Biochemist: The surface this antibody Fv covers is mostly helical, with a few loop residues, and belongs to an Nlp family transcriptional regulator from Pseudomonadota.

The target sequence is: MRVDRVRHEQIKCALRIAGTNFSNVAAELGIKPSSVSEVSLGTSRSRRVEHALATALSTPVETLFADRYGDQNDLET

The starting Fv, numbered sequentially along each chain, is: VH: QVQLVQSGAEVKKPGASVKVSCKAFGYTFIDYPMHWVRQAPGQGLEWVGWILPFDGATNYAQKFQGRVTMTRDTSISTAYMELSRLRSDDTAVYYCARFSFTRPGLTIWGQGTMVTVSS VL: DIQMTQSPSSVSASVGDRVTIACRASESISDNLNWYQQRPGKAPQLLIYAASKLHSGVPSRFSGSGSGTDFTLTINSLQPEDFATYYCQQNKQLPTTFGGGTKLEIK

Co-folded model of the target and the binder:
């Protein structure tokens, strides 16, 4: 697991600008806000939460979390 | 244009099962939770549950636990709700509705599927 | 579960009137309150989210207020197309729950 505090703060800011926050995402998924925060920060992994965050930010999950998602055929060079 | 298109009306006898489909158009199906909400004639809205198309996870209202099954087929962008052991008070219009994270609510609704349970 | 209580269950009003509909949550839901409009024979449509924010395309005669447990939907200068049933919904936690609805009828 890899912590990325810069991306984490960028996600929090981008969610706020988009009109939402970790608590709203957590409520819809039926989990605690701390669980969403941990996935954003990198102390925990959840594909479900990562996709929800990416969707809320209108960006592909593999773009938002490039270090966590790889196309095994994508990096030939 | 984003829309949800549901299967047609059903007439069932008590004890039977019904499976309603909801096909998504114009957006990435796996990214958004899909809710099911029903409405008995002349009555209010009642949440049945949701499915996360991403991984198939479900959450059902306790009233429907053991009788409802929500599934999806990601290859055709379609969600399903199956209700078993039908009884007359299950007569309702069943809606699918897509949740939006940035406007936290049910922003896109299907047209509804009337399910009539009568002897 | 969070119970949502709407009042009144119905109201008769004339075009041009101001109408207020109340919704009360059994426990604090902060601003996690949505309002839906349902015209006869149609699916519900989102009007207001986060207690007070208008959904895209909703006329400015609609407004929402409140936080915590007590919420209000107000329609200023009622129009013919506003005769419908209105539902509040909490989305603070699962199961998400709806109020019983308020039917707005033409007098």
């Amino acid at each position: 697991m890899r912590v990325d505090r810069v991306r984490h703060e960028q996600i929090k800011c981008a969610l706020r600008i988009a009109g939402t926050n970790f608590s709203n995402v957590a409520a819809e998924l039926g989990i605690k806000p701390s669980s969403v925060s941990e996935v954003s920060l990198g102390t925990s992994r959840s594909r479900r939460v990562e996709h929800a965050l990416a969707t809320a930010l209108s960006t592909p999950v593999e773009t938002l979390f490039a270090d966590r998602y790889g196309d095994q055929n994508d990096l030939e060079t | 244009q984003v829309q949800l298109v549901q299967s047609g009306a059903e007439v069932k006898k008590p004890g039977a099962s019904v499976k309603v489909s909801c096909k998504a158009f114009g957006y990435t199906f796996i990214d958004y939770p899909m809710h099911w909400v029903r409405q008995a004639p002349g009555q209010g809205l009642e949440w049945v549950g949701w499915i996360l198309p991403f991984d198939g996870a479900t959450n059902y209202a306790q009233k429907f636990q053991g009788r409802v099954t929500m599934t999806r087929d990601t290859s055709i962008s379609t969600a399903y709700m199956e209700l078993s052991r039908l009884r007359s008070d299950d007569t309702a219009v069943y809606y699918c509705a897509r949740f939006s994270f940035t406007r936290p609510g049910l922003t896109i609704w299907g047209q509804g599927t009337m399910v009539t349970v009568s002897s | 579960d969070i119970q949502m209580t709407q009042s009144p269950s119905s109201v008769s009003a004339s075009v041009g009137d101001r109408v207020t509909i109340a919704c009360r949550a059994s426990e604090s839901i902060s601003d996690n309150l949505n309002w839906y409009q349902q015209r006869p024979g149609k699916a519900p449509q989102l009007l207001i989210y986060a207690a007070s924010k208008l959904h895209s395309g909703v006329p400015s005669r609609f407004s929402g207020s409140g936080s915590g447990t007590d919420f209000t939907l107000t329609i200023n200068s009622l129009q013919p197309e506003d005769f419908a049933t209105y539902y509040c919904q909490q989305n603070k936690q699962l199961p998400t729950t709806f109020g019983g609805g308020t039917k707005l009828e033409i007098k």

Structural biologist: The structures and the effects on binding all come from a computer model of the interface, and none is measured.

Biochemist: What happens with VH P33N and VH F101I together?

Structural biologist: VH P33 rests against target E28. VH F101 contacts target V25, E28, A52, T55 and A56, and its backbone hydrogen-bonds to T20. The pair is predicted to weaken binding greatly. No reliable pose emerges, so lost packing is only a plausible cause, and neither edit can be blamed alone.

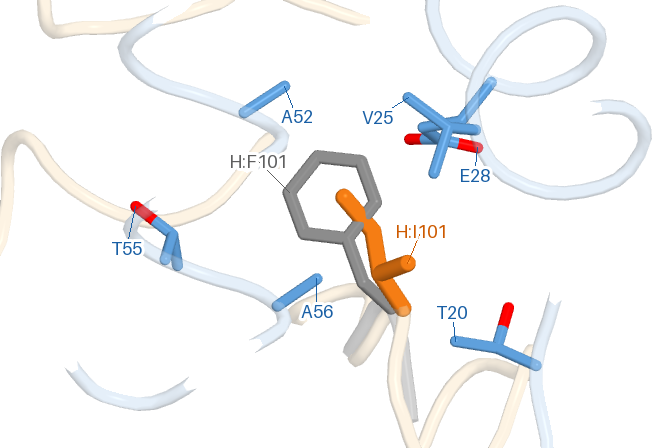
VH F101I is shown with target T20, V25, E28, A52, T55 and A56, with the old side chain gray, the new one orange and target residues blue. Dashes in these pictures mark polar contacts in a single prediction; the discussion ignores those that don't recur across predictions.

Biochemist: And VH F99L?

Structural biologist: VH F99, in CDR-H3, also lies against target E28. The predicted effect is strongly negative, and the Fv cannot be placed with confidence. Leucine keeps the hydrophobic character, which suggests that the ring's size or flat face matters.

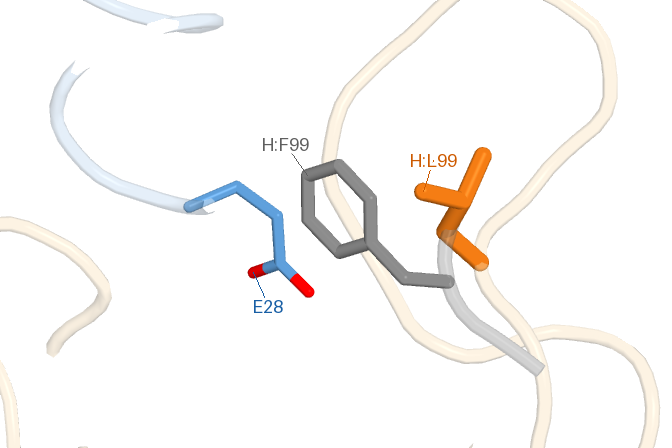
VH F99L is overlaid on the parent pose beside target E28.

Biochemist: What about VL K92R?

Structural biologist: VL K92, in CDR-L3, only grazes target A27. The edit is predicted to strengthen binding, and this variant becomes the parent sequence. Arginine brushes target S23 as well as A27, while VL N32 gains a hydrogen bond to target N24. With such light direct contact, the benefit may come from settling the neighboring loop.

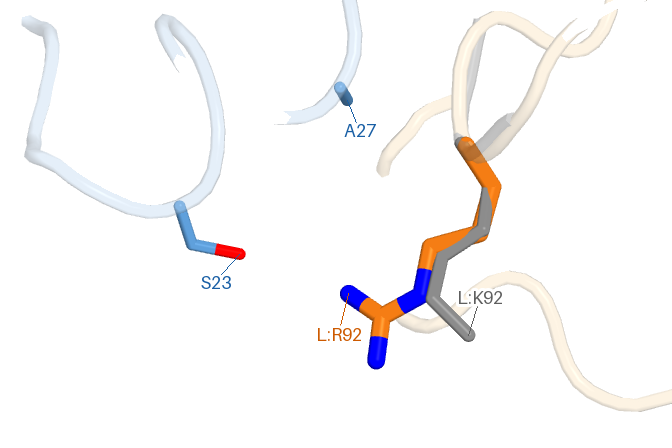
VL K92R is shown near target S23 and A27.

Biochemist: How does VH D31A fare?

Structural biologist: In the parent sequence, VH D31 of CDR-H1 hydrogen-bonds to target H51 and meets target T55 through packing and a backbone hydrogen bond. Alanine is predicted to weaken binding sharply. Its contacts are uncertain, but a methyl group cannot replace the carboxylate's bond to H51, which probably contributes.

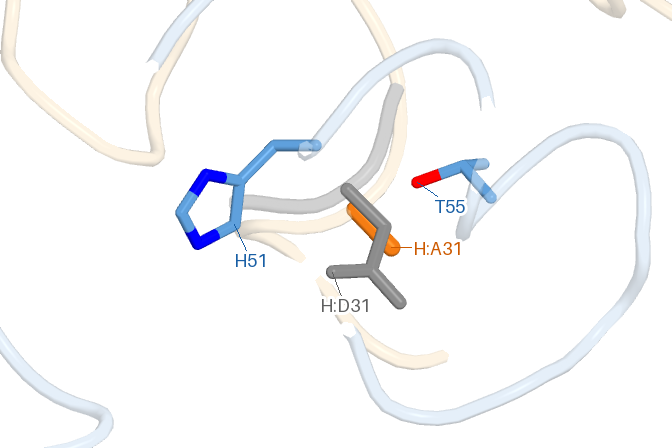
VH D31A is shown with target H51 and T55.

Biochemist: And next door, VH I30T?

Structural biologist: VH I30 makes only glancing contact with target H51. The predicted effect is large and negative, leaving no dependable pose. So slight a contact does not explain the result; the isoleucine may help shape CDR-H1.

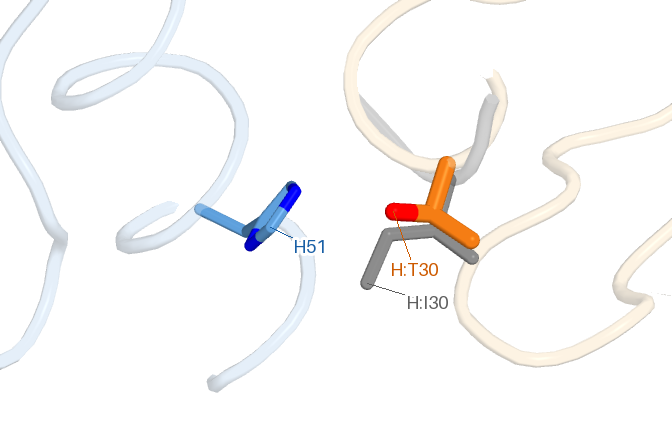
VH I30T is shown beside target H51.

Biochemist: What does VH F101S do?

Structural biologist: VH F101 sits among target V25, E28, A52, T55 and A56, with its backbone bonded to T20. Serine is predicted to weaken binding severely, and the bound arrangement becomes unclear. This edit isolates the position, and a small polar side chain presumably cannot fill that largely nonpolar space.

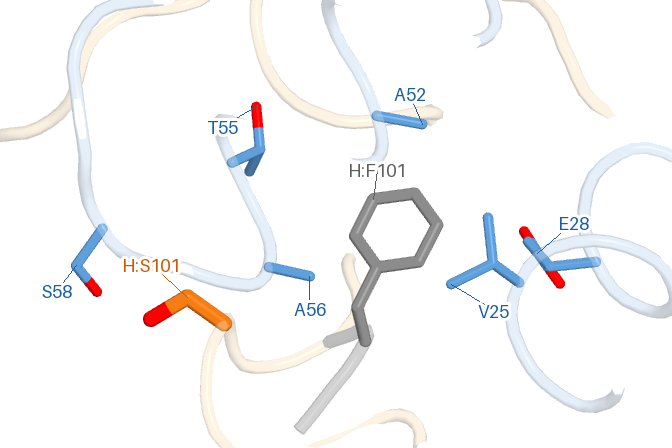
VH F101S is overlaid on the parent pose among target V25, E28, A52, T55, A56 and S58.

Biochemist: Suppose VH D31N is combined with VH P33F?

Structural biologist: The aspartate engages target H51 and T55, and the proline touches target E28. Together the edits have a strongly negative predicted effect, with no trustworthy contacts to inspect. Losing the charge could matter, as could replacing a compact, rigid proline with a bulky ring, but this variant cannot separate them.

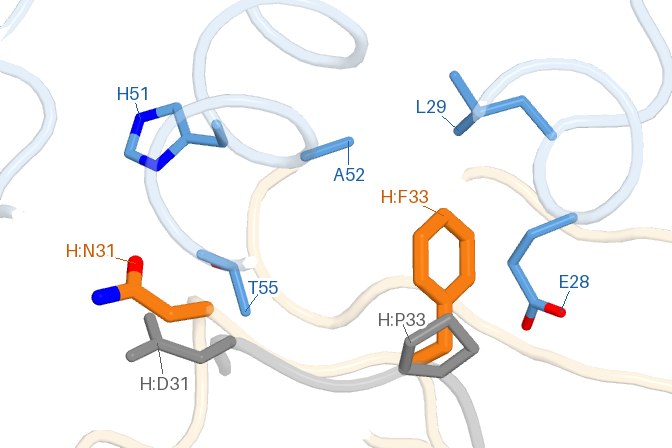
VH D31N and VH P33F are shown with target E28, L29, H51, A52 and T55.

Biochemist: What about VH L52I?

Structural biologist: VH L52, in CDR-H2, leans on target L29 and R48. Its isomer is predicted to weaken binding greatly, and no convincing pose results. Isoleucine branches closer to the backbone, so I suspect that shape matters here beyond hydrophobicity.

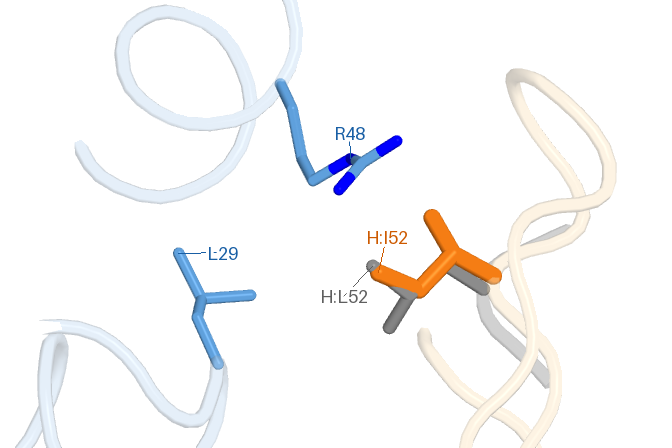
VH L52I is overlaid on the parent pose beside target L29 and R48.

Biochemist: And VH P33K with VH W50K?

Structural biologist: VH P33 contacts target E28, while VH W50 hydrogen-bonds to that residue's backbone and lies against target L29. The predicted effect is heavily negative, and the placement is unresolved. Lysines might seem suited to a nearby glutamate, but they probably sacrifice the fit of the rings they replace. Their separate effects are unknown.

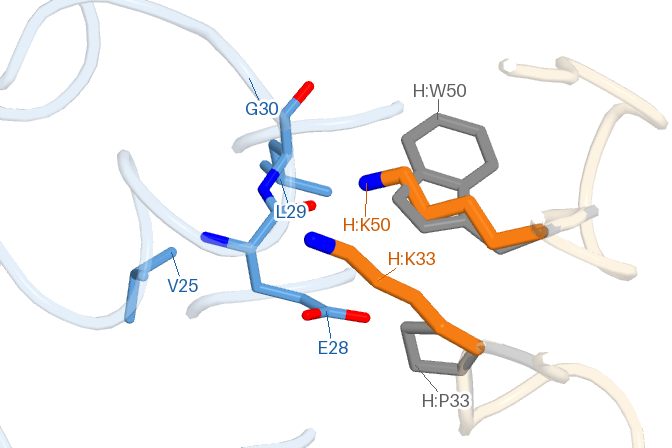
VH W50K and VH P33K are overlaid on the parent pose with target V25, E28, L29 and G30.

Biochemist: How about VH L52Y with VL S52N?

Structural biologist: VH L52 touches target L29 and R48, whereas VL S52, in CDR-L2, has no consistent contact with the target. This variant is predicted to strengthen binding, and both edits enter the parent sequence. The tyrosine keeps leucine's contacts and reaches target A52, and VH A57 now meets target R48. VL N52 still makes no lasting contact. Broader packing by the tyrosine is the likelier explanation, although no variant isolates that edit.

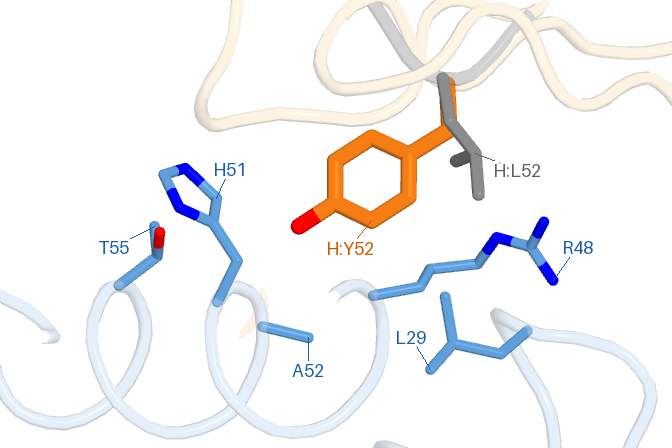
VH L52Y is shown with target L29, R48, H51, A52 and T55.

Biochemist: What comes of VH D31T with VH D55I?

Structural biologist: VH D31 bonds to target H51 and touches T55, and VH D55 forms a salt bridge with target R48. Replacing both is predicted to weaken binding sharply. The new contacts cannot be read reliably. Isoleucine cannot form that salt bridge and threonine may miss the histidine, so either loss could be responsible.

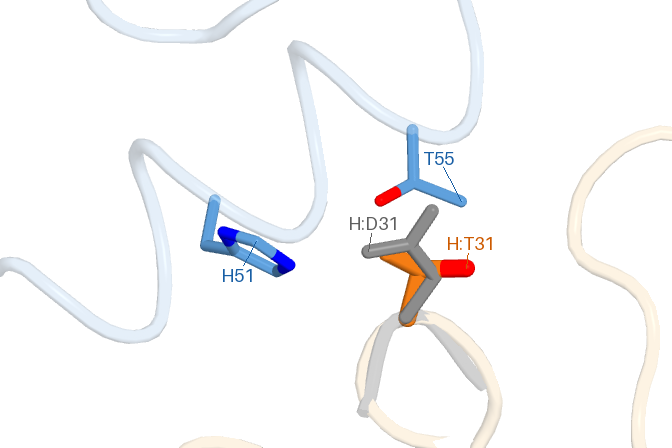
VH D31T is overlaid on the parent pose near target H51 and T55.

Biochemist: And VH Y52D?

Structural biologist: VH Y52 lies across target L29, R48 and A52. The predicted effect is strongly negative, with no well-defined pose. The nearby arginine apparently cannot compensate for putting a short, charged group against a nonpolar patch.

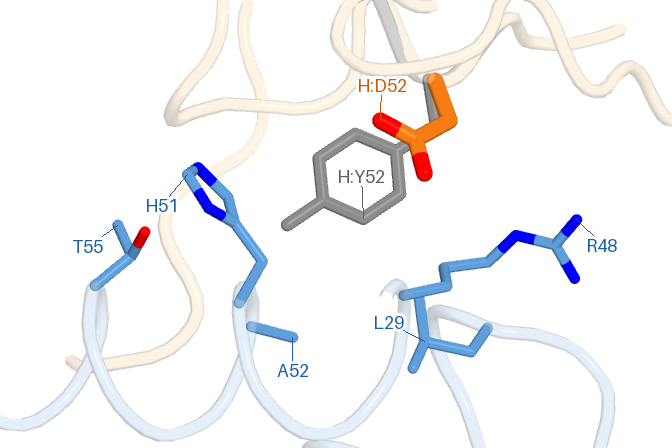
VH Y52D is overlaid on the parent pose with target L29, R48, H51, A52 and T55.

Biochemist: What about VH Y52H?

Structural biologist: It replaces the same tyrosine against target L29, R48 and A52, and is predicted to weaken binding greatly. The pose is again uncertain. Histidine may be too small and polar a ring. Taken with leucine, isoleucine and aspartate, it suggests that this position needs a hydrophobic surface of a particular shape.

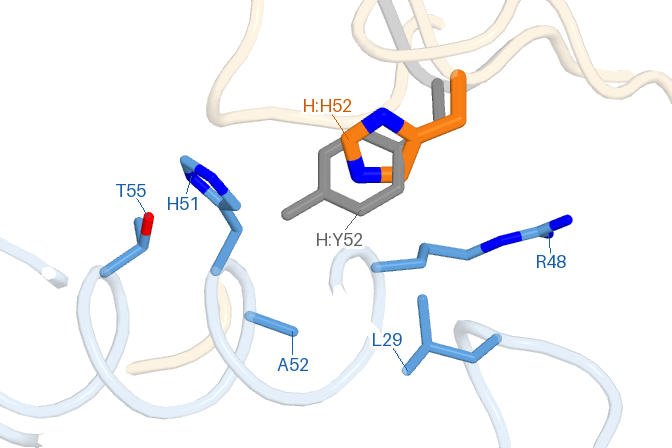
VH Y52H is shown with target L29, R48, H51, A52 and T55.

Biochemist: How does VL L94W compare with the parent sequence?

Structural biologist: VL L94, in CDR-L3, rests on G30 in a target loop. The predicted effect is negative. Tryptophan still touches that glycine but gains no other partner, so its extra bulk may be awkward to accommodate.

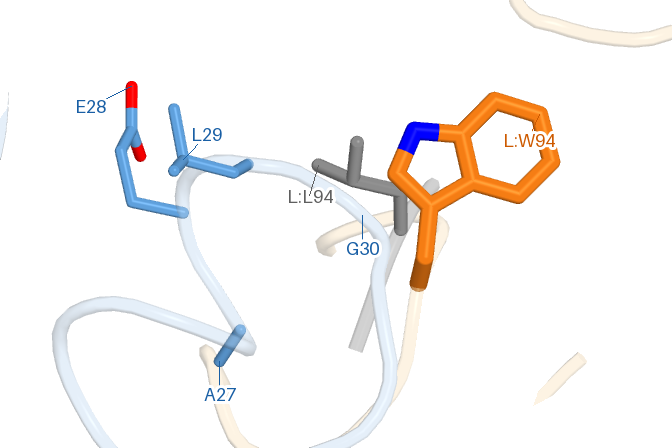
VL L94W is shown beside target A27, E28, L29 and G30.

Biochemist: And VH F99Y?

Structural biologist: The phenylalanine lies against target E28. Adding the hydroxyl is predicted to strengthen binding, so the edit joins the parent sequence. Tyrosine keeps that contact, while VH T102 loses its contact with target A56. These changes do not explain the gain, though a ring with a polar tip may suit the glutamate's surroundings.

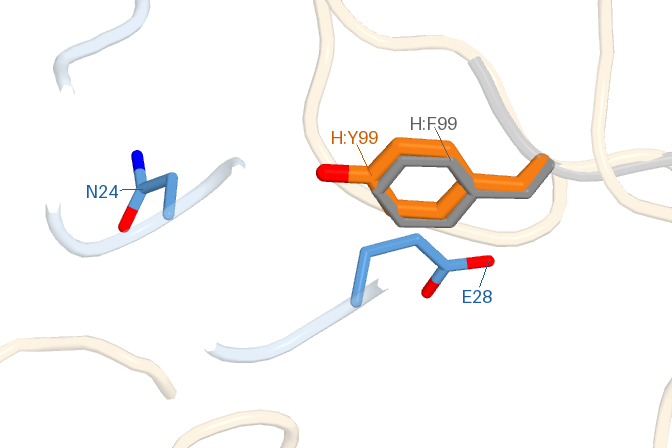
VH F99Y is shown with target N24 and E28.

Biochemist: What does VL L94V do?

Structural biologist: The leucine still sits on target G30, and valine has a large negative predicted effect. It touches the same glycine, so the contacts alone offer no explanation. With tryptophan also disfavored, leucine may provide enough reach without excess bulk.

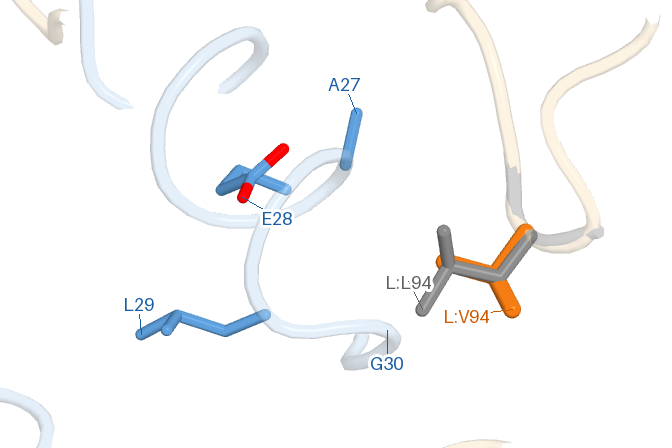
VL L94V is shown beside target A27, E28, L29 and G30.

Biochemist: Which variant ranks highest overall?

Structural biologist: The one carrying VH L52Y, VH F99Y, VL S52N and VL K92R. Together these edits are predicted to strengthen binding greatly over the start, and the interface is modelled with confidence.

Its sequence is: VH: QVQLVQSGAEVKKPGASVKVSCKAFGYTFIDYPMHWVRQAPGQGLEWVGWIYPFDGATNYAQKFQGRVTMTRDTSISTAYMELSRLRSDDTAVYYCARYSFTRPGLTIWGQGTMVTVSS VL: DIQMTQSPSSVSASVGDRVTIACRASESISDNLNWYQQRPGKAPQLLIYAANKLHSGVPSRFSGSGSGTDFTLTINSLQPEDFATYYCQQNRQLPTTFGGGTKLEIK

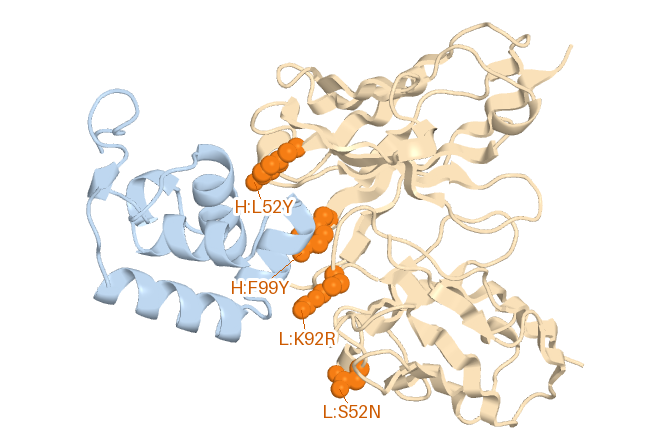
The whole complex is shown with the target pale blue, the binder pale orange and side chains that differ from the start as orange spheres.

Biochemist: So what does this target want from a binder?

Structural biologist: The predictions favor an interface carried mainly by VH. Target E28 is surrounded by packing from VH P33 and VH Y99, a hydrogen bond from VH H35, and another to its backbone from VH W50. A large hydrophobic side chain, VH F101, covers target V25, A52, T55 and A56. VH Y52 spans target L29, R48 and A52, and in this complex also bonds to the backbone of A52, while VH F54 lies against target R47, R48 and H51.

Aspartates supply polar anchors, with VH D31 facing target H51 and VH D55 facing target R48. On VL, the predictions favor arginine at 92, leucine at 94 and the hydrogen bond from VL N32 to target N24.

They disfavor losing the ring at VH 99 or VH 101, putting isoleucine, aspartate or histidine at VH 52, stripping the carboxylate from VH D31, and resizing VL L94. Even the lightly engaged VH I30 appears worth keeping. The case for retaining VH P33, VH W50 and VH D55 is less direct, since each changes only alongside another edit.